# Nanobody design against calpain-13

The target was the protease domain of human calpain-13 (UniProt Q6MZZ7), a member of the calpain family of cysteine proteases. The site comprised a largely hydrophobic pocket, an acidic helix beside it, a patch of strands and nearby loops.

Target sequence: TFKDETFPAADSSIGQKLLQEKRLSNVIWKRPQDLPGGPPHFILDDISRFDIQQGGAADCWFLAALGSLTQNPQYRQKILMVQSFSHQYAGIFRFRFWQCGQWVEVVIDDRLPVQGDKCLFVRPRHQNQEFWPCLLEKAYAKLLGSYSDLHYGFLEDALVDLTGGVITNIHLHSSPVDLVKAVKTATKAGSLITCATPSGPTDTAQAMENGLVSLHAYTVTGAEQIQYRRGWEEIISLWNPWGWGEAEWRGRWSDGSQEWEETCDPRKSQLHKKREDGEFWMSCQDFQQKFIAMFICSEI

Starting nanobody: QVQLVESGGGLVQPGGSLRLSCAASGFTTSTFRSYTLGWFRQAPGQGLEAVAAITSSGDRTYYADSVKGRFTISRDNSKNTLYLQMNSLRAEDTAVYYCAAHPGYGSYYTELYDYWGQGTLVTVSS

Computed backbone of the complex, before any changes:
Amino acid sequence: TFKDETFPAADSSIGQKLLQEKRLSNVIWKRPQDLPGGPPHFILDDISRFDIQQGGAADCWFLAALGSLTQNPQYRQKILMVQSFSHQYAGIFRFRFWQCGQWVEVVIDDRLPVQGDKCLFVRPRHQNQEFWPCLLEKAYAKLLGSYSDLHYGFLEDALVDLTGGVITNIHLHSSPVDLVKAVKTATKAGSLITCATPSGPTDTAQAMENGLVSLHAYTVTGAEQIQYRRGWEEIISLWNPWGWGEAEWRGRWSDGSQEWEETCDPRKSQLHKKREDGEFWMSCQDFQQKFIAMFICSEI
Amino acid sequence: QVQLVESGGGLVQPGGSLRLSCAASGFTTSTFRSYTLGWFRQAPGQGLEAVAAITSSGDRTYYADSVKGRFTISRDNSKNTLYLQMNSLRAEDTAVYYCAAHPGYGSYYTELYDYWGQGTLVTVSS
């Protein structure tokens, strides 16, 4: 099986920042077939954002962009290609990123950094059976230099590296924006949409009492005008790349809130799905107050 | 209110070096270390151009292609200060340089920066 000499299964590929900050010791590297959970798959089901679960790197800026990308078949196909752990398997995987005006192929071996029986970074879904997100994260780490170089990057970089597109930046506190129209228009065009919360009291992401995470990036997954009481409200859906309901919004239109019980909108059951998968709704008013920026990345 | 004050500008010959500093003060609920910081410049008759940016932790940096390899951005969170070391200066580096701060996740687009200094003039001329 292939062993990548340029991004080896060693501490240099993790980088000192994460080794020190997370106090990592005794890190071992395993191929997916050596992890518990049965035969590994590159893609087990259709590709979706719910296959992604952020791990020990603070790379929500990349994973939020990736979450949005999973809804665009052209970019999915360009990035992921057809690969497997069975047909012509040699422990080698490849991915494409946009760099300096062209698509560049990044080749990795499939040895993943592990502590105990769990991946340290993005974790495989379906009981350790689906590995495309783990391997894509490793490839991006290789592109940038190490897993430590994924730590708190620039939001624009991930969007461009995945698409080669052009970014529109919206400062949510500085100018009016018709959020529902903007999100619907961008979604129809196949654009990637991400957003970010402002800084909290420290230089790291922290879960807050309202369920949002400070200094954190989210995928924007939809926006709707919804019938509520004797009028209409505008709501926006977001996905947290942490991947579980550990920190989901707890305010208006959150899972379990009174707003969902009281709305008579006929789309209620379509829009509101009570799952602890990191996806949630909030009012557009709350969104503009609690978030600072939204990014739309479109084809040239 | 957050205030940013640049210093270190002046006249320098081509090939020379300058070090710009930006002192920050006036924080309310957030500390200096939680901001993304950047240097921007505006040459006569031109728009603002991002020169360099640095994330809150200081671990990631952005540089415009025109300055990559010649300029170095850094921050000292203990002194609430942002720096720009400019080496191998060229006439086209002549501009007013602005320090700016974004109270959010890392970005180098001007539209997202809320707090701006008044600028310091750098003139590169023989």
């Amino acid at each position: 099986t292939f062993k990548d000499e340029t991004f080896p299964a060693a501490d240099s590929s993790i980088g000192q920042k994460l080794l020190q900050e997370k106090r990592l010791s005794n890190v071992i590297w395993k191929r997916p077939q050596d992890l518990p959970g049965g035969p590994p798959h590159f893609i087990l089901d259709d590709i979706s954002r719910f296959d992604i679960q952020q791990g020990g790197a603070a790379d929500c800026w990349f994973l939020a962009a990736l979450g949005s990308l999973t809804q665009n078949p052209q970019y999915r196909q360009k990035i992921l290609m057809v690969q497997s752990f069975s047909h012509q398997y040699a422990g080698i995987f490849r991915f494409r990123f946009w760099q300096c005006g062209q698509w560049v192929e990044v080749v990795i071996d499939d040895r993943l950094p592990v502590q105990g029986d769990k991946c340290l970074f993005v974790r495989p879904r379906h009981q350790n059976q689906e590995f495309w997100p783990c391997l894509l994260e490793k490839a991006y780490a290789k592109l940038l230099g190490s897993y430590s170089d994924l730590h708190y990057g620039f939001l624009e970089d991930a969007l461009v590296d995945l698409t080669g597109g052009v970014i529109t930046n919206i400062h949510l506190h500085s100018s009016p924006v018709d959020l529902v129209k903007a999100v619907k228009t961008a979604t129809k065009a196949g654009s990637l949409i991400t957003c970010a919360t402002p800084s909290g009291p420290t230089d790291t992401a922290q879960a807050m009492e309202n369920g949002l995470v400070s200094l954190h990036a989210y995928t924007v997954t939809g926006a709707e005008q919804i019938q509520y009481r004797r009028g209409w409200e505008e709501i926006i859906s977001l996905w947290n790349p942490w991947g579980w309901g550990e920190a989901e919004w707890r305010g208006r239109w959150s899972d379990g809130s009174q707003e969902w019980e009281e709305t008579c909108d006929p789309r209620k059951s379509q829009l509101h799905k009570k799952r602890e998968d990191g996806e949630f709704w909030m009012s557009c008013q709350d969104f503009q107050q609690k978030f600072i920026a939204m990014f739309i990345c479109s084809e040239i | 209110q957050v205030q940013l004050v640049e210093s270190g500008g002046g006249l320098v010959q081509p090939g020379g070096s300058l070090r710009l500093s930006c002192a920050a003060s006036g924080f309310t609920t957030s500390t200096f270390r939680s901001y993304t910081l950047g240097w921007f410049r505006q040459a006569p008759g031109q728009g603002l151009e991002a020169v360099a940016a640095i994330t809150s932790s200081g671990d990631r940096t952005y540089y415009a292609d025109s300055v990559k390899g010649r300029f170095t951005i850094s921050r000292d969170n203990s002194k609430n200060t942002l720096y720009l070391q400019m080496n191998s200066l060229r006439a086209e580096d002549t501009a007013v340089y602005y320090c700016a701060a974004h109270p959010g996740y890392g970005s180098y687009y001007t539209e997202l920066y809320d707090y701006w200094g008044q600028g310091t003039l750098v003139t590169v001329s023989s």

Numbering is sequential along each chain. In the starting model, the binder's CDR3 reached the pocket around target W61, CDR2 covered target F154, and CDR1 met the target's S199–D203 loop. All structures and mutation effects were computed by a predictive model, not measured.

## Rounds

Round 1. I54Y+E111L changed two binder residues that only grazed the target, at F154 and H171 respectively. Predicted binding was far weaker, and the starting design was kept. The model could not place the mutant reliably, so its contacts offered no explanation.

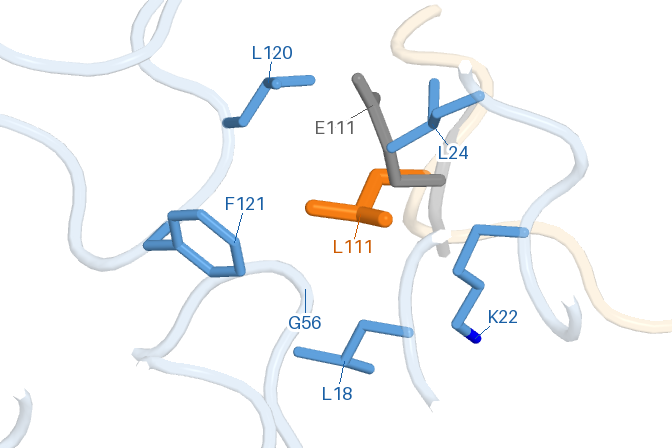
E111L with the old binder laid onto the new pose, showing the old side chain in gray, the new in orange, and target L18, K22, L24, G56, L120 and F121 in blue. Throughout, dashed lines are the polar contacts of just the one model drawn; some don't hold up in repeat predictions, and the text doesn't count them.

Round 2. R33K+P103N replaced a CDR1 arginine resting on target D203 and a CDR3 proline that touched target I292 and shared a backbone hydrogen bond with S199. The pair scored level with the start and was dropped. Both new residues made only faint contact, suggesting that the original interactions were dispensable.

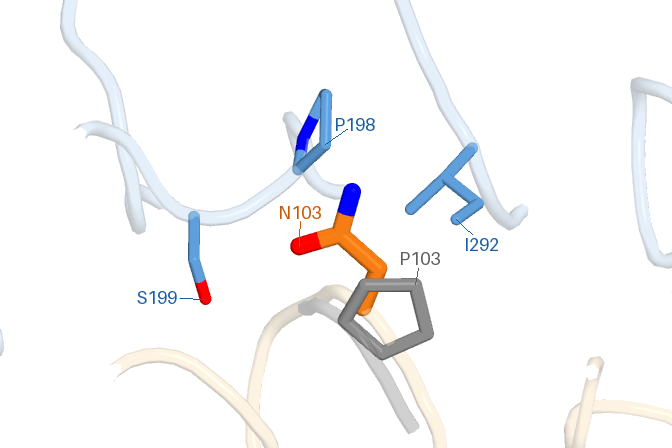
P103N beside target P198, S199 and I292.

Round 3. D59G+Y105F altered a CDR2 aspartate salt-bridged to target K17 and a CDR3 tyrosine in the pocket of target C60, W61, Y152, L155, L215 and H216. Predicted affinity was higher, making this the best design so far. Binder F105 kept most pocket contacts, G59 gave up the salt bridge, and T55 gained a hydrogen bond to the backbone of target Y152. Glycine's flexibility may have let CDR2 settle closer, but neither mutation was tested alone.

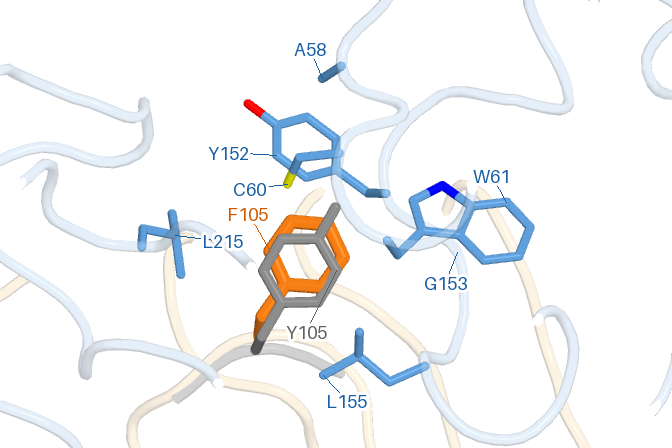
Y105F among target C60, W61, Y152, L155 and L215.

Round 4. F105Y+S107T+E111D+L112M all fell in CDR3. Binder F105 sat in the pocket, S107 hydrogen-bonded to target E156, E111 skimmed target N169 and H171, and L112 lay against those two plus A293 and F295. Predicted binding was about the same, and nothing was kept. The tyrosine bonded to the backbone of target A58 and the methionine reached target I170, while the other two conservative swaps preserved their contacts.

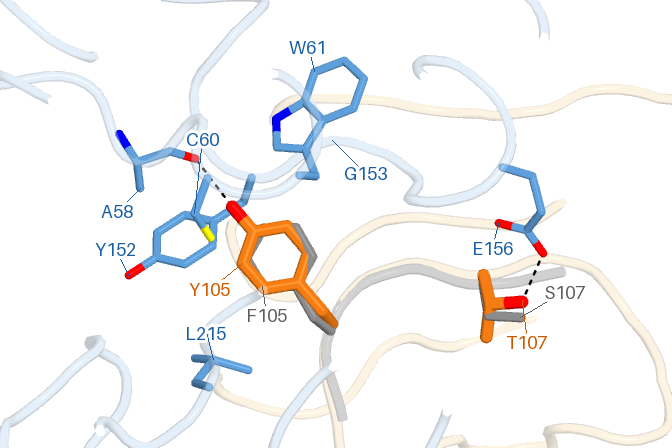
F105Y and S107T with target A58, W61, Y152 and E156.

Round 5. S56N+F105Y changed the pocket phenylalanine along with a CDR2 serine that brushed target Y152. The variant scored alongside the best design so far and was set aside. Binder N56 and Y105 bonded to the backbones of target D203 and A58, while binder T55 lost its bond to target Y152, perhaps offsetting the gains.

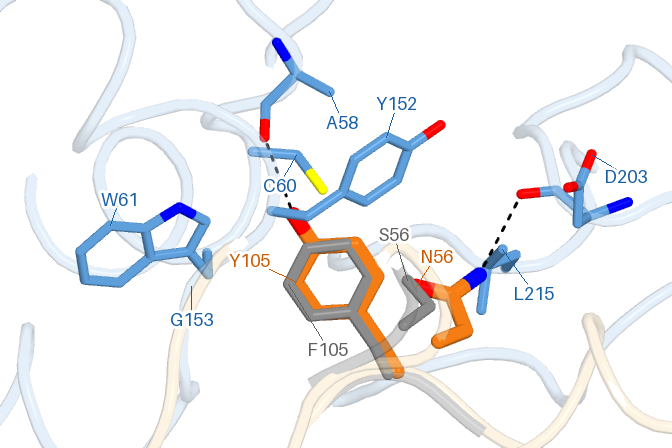
S56N and F105Y with target A58, W61, Y152 and D203.

Round 6. S30Y enlarged a CDR1 serine in light contact with target G200 and P201. By the model, this design was far less likely to bind, and it was discarded. No dependable pose emerged, leaving the cause unknown.

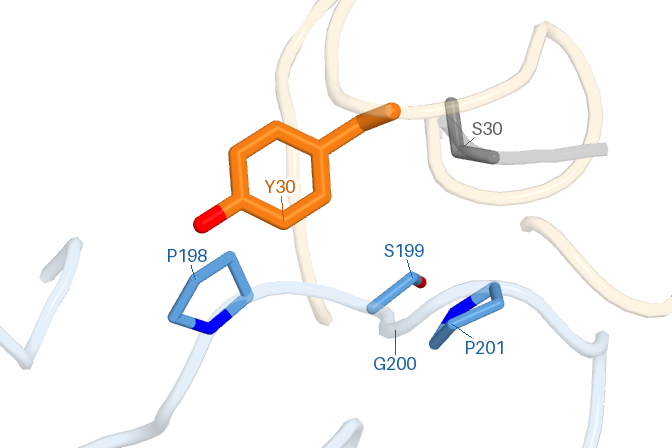
S30Y with target P198, S199, G200 and P201.

Round 7. F105Y+S107T revisited the pocket residue and the serine bonded to target E156. Predicted affinity hardly moved, so the round 3 design stood. Threonine kept the serine's bond, and tyrosine again bonded to target A58. That extra bond may only have repaid the cost of taking a hydroxyl out of water.

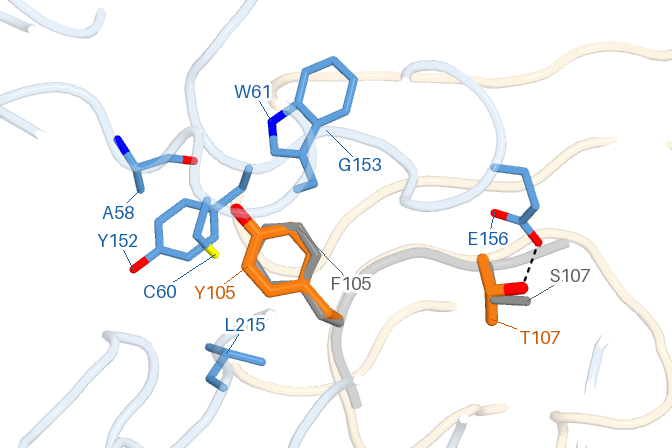
F105Y and S107T near target A58, C60, W61 and E156.

Round 8. S30Y+F105Y+L112M replaced the serine near target G200, the pocket phenylalanine and the leucine on the target's strands. The result was comparable to the best design so far and was not adopted. Binder Y30 lay against target S199 and G200, while Y105 and M112 again reached target A58 and I170. Tyrosine could therefore fit at position 30, and the contacts did not explain the contrast with round 6.

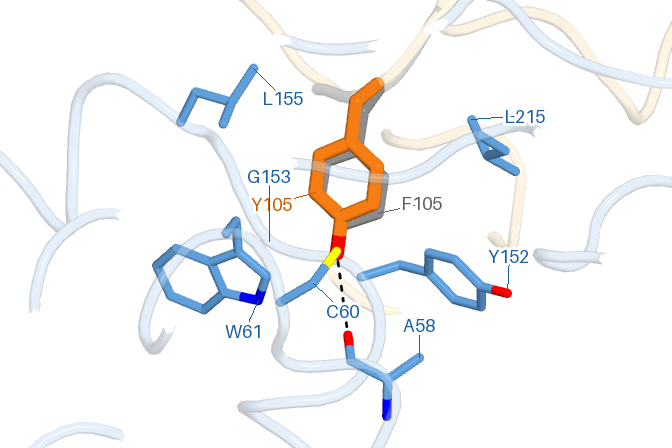
F105Y with target A58, W61, Y152 and L155.

Round 9. S57Y+S107T+L112M changed a CDR2 serine at the fringe of target K17 and Y152, the serine bonded to target E156, and the leucine on the strands. Predicted binding was stronger, and all three were carried forward. Binder Y57 rested on target Y152 and D203 and bonded to the latter's backbone. Binder T107 kept its bond, M112 added target I170, and T31 gained a bond to target D203. Since the two CDR3 mutations had appeared in neutral variants, the longer reach at position 57 was a plausible contributor, though it was not isolated.

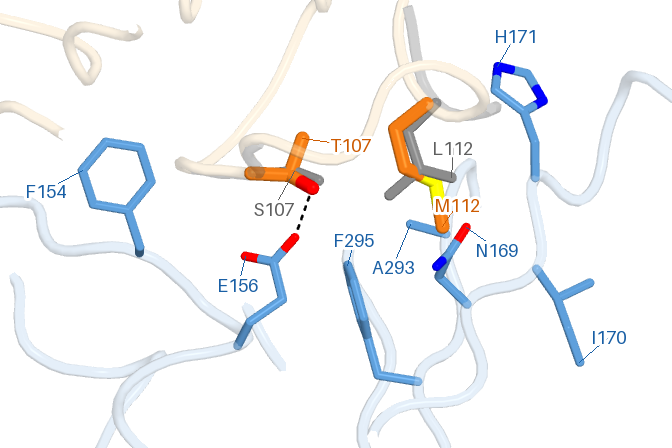
L112M and S107T with target E156, N169, I170, H171 and F295.

Round 10. In S30Y+S56H+Y57Q+F105Y, the outgoing S30 skirted target S199–P201, S56 touched target Y152, Y57 spanned target Y152 and D203, and F105 occupied the pocket. Predicted affinity was similar to that of the round 9 design, which stayed. Binder Y30 bonded to the target backbone at S199, H56 and Q57 at D203, and Y105 at A58. The glutamine also bonded to target K17. Lost polar contacts from binder T31, R33 and S34 may have cancelled these additions.

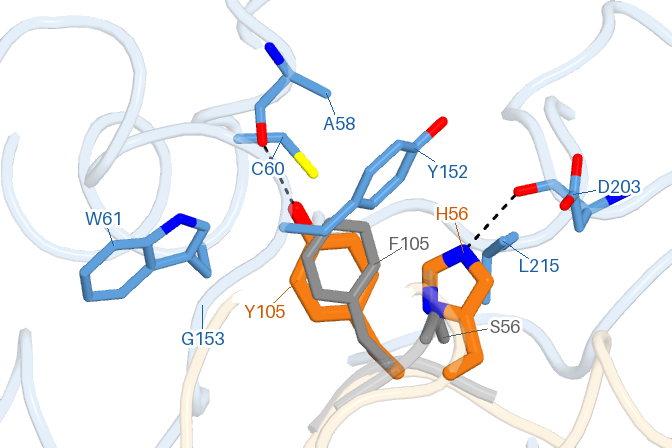
F105Y and S56H with target W61, Y152, D203 and L215.

Round 11. S30Y+S56H replaced only the serines near target S199 and Y152. It scored neither clearly above nor below the best design so far and was not retained. The new rings bonded to the backbones of target S199 and D203, but binder T31 and S34 again lost hydrogen bonds, suggesting another even trade.

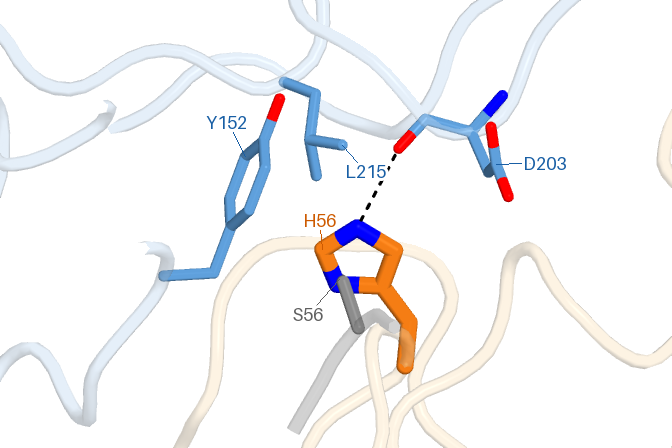
S56H beside target Y152, D203 and L215.

Round 12. S56H alone changed the serine lying against target Y152. Predicted binding was essentially unchanged, and the serine stayed. Histidine extended the contact to target D203 and L215 while CDR1 lost bonds to target S199 and D203, so the two binder loops may have competed for the same target loop.

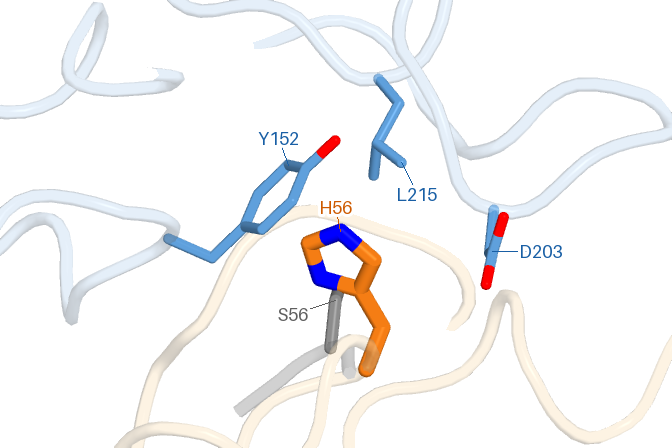
S56H with target Y152, D203 and L215.

Round 13. S30Y+T31P+S56H+Y57Q changed the serine near target S199, the CDR1 threonine bonded to target D203, and the two CDR2 residues on target Y152. The combination scored above the round 9 design and became the best design so far. Binder Y30 lay on target S199 and G200, and P31 on target P201. Binder H56 and Q57 both touched target Y152 and bonded to the D203 backbone, with the glutamine also bonding to target K17. The threonine's bond had vanished in rounds 10 to 12, so proline may have made better use of that position or stiffened CDR1, although it was never tested alone.

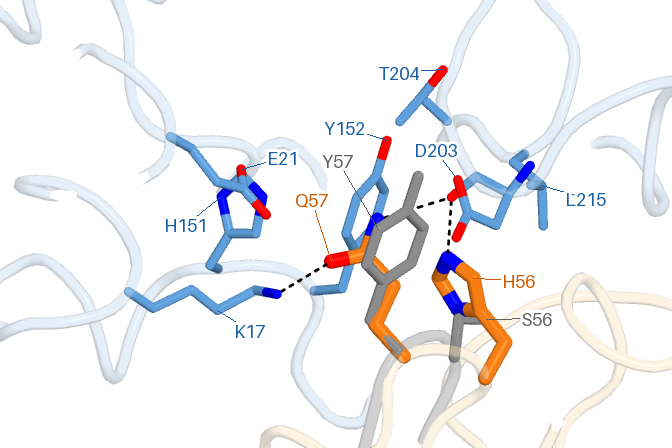
Y57Q and S56H with target K17, Y152, D203 and L215.

Round 14. T55Y+Y109K+M112E replaced a CDR2 threonine on target F154, a CDR3 tyrosine on target E156, I167 and N169, and the methionine on the strands. Predicted affinity was far lower, and the mutations were rejected. Binder Y55 shifted to target Y152 and G153, K109 gained hydrogen bonds to target E156 and I167, and E112 bonded to target N169 but lost I170 and F295. Placing charges on a partly hydrophobic surface was probably costly, though no single mutation could be blamed.

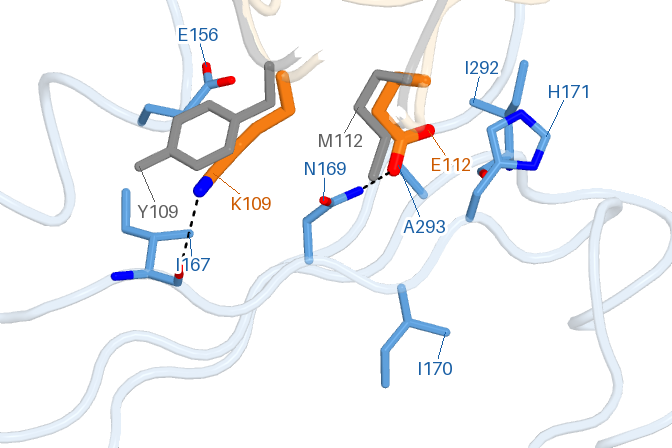
M112E and Y109K with target E156, I167, N169, H171 and A293.

## Final design

The round 13 design was the best overall, with far stronger predicted binding than the start and a confidently modelled interface. It carried S30Y+T31P+S56H+S57Q+D59G+Y105F+S107T+L112M.

Final sequence: QVQLVESGGGLVQPGGSLRLSCAASGFTTYPFRSYTLGWFRQAPGQGLEAVAAITHQGGRTYYADSVKGRFTISRDNSKNTLYLQMNSLRAEDTAVYYCAAHPGFGTYYTEMYDYWGQGTLVTVSS

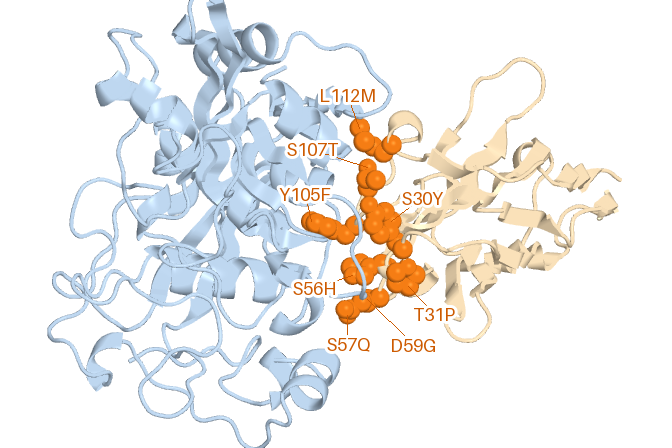
The final complex, with the target in pale blue, the binder in pale orange and side chains that differ from the start as orange spheres.

## What the predictions favored

The predictions favored an interface centered on CDR3, with an aromatic ring at binder position 105 in the target's W61 pocket. Phenylalanine and tyrosine both served. A small hydroxyl residue at 107 and a tyrosine at 108 met acidic target E156 and D157, while binder Y109 and leucine or methionine at 112 covered the strands. Binder A53, T55, R60 and Y62 surrounded target F154, though of these only T55 was ever varied.

Every gain came from a combination. The favored CDR2 had glycine at 59 and larger hydrogen-bonding side chains at 56 and 57, bridging target Y152 and D203. The favored CDR1 laid Y30 and P31 along target S199–P201. Extra hydrogen bonds often brought no predicted benefit, so each new contact had to be weighed against those lost elsewhere. The predictions argued against I54Y+E111L, against S30Y without accompanying changes, and against combining a bulky residue at 55 with charges at 109 and 112.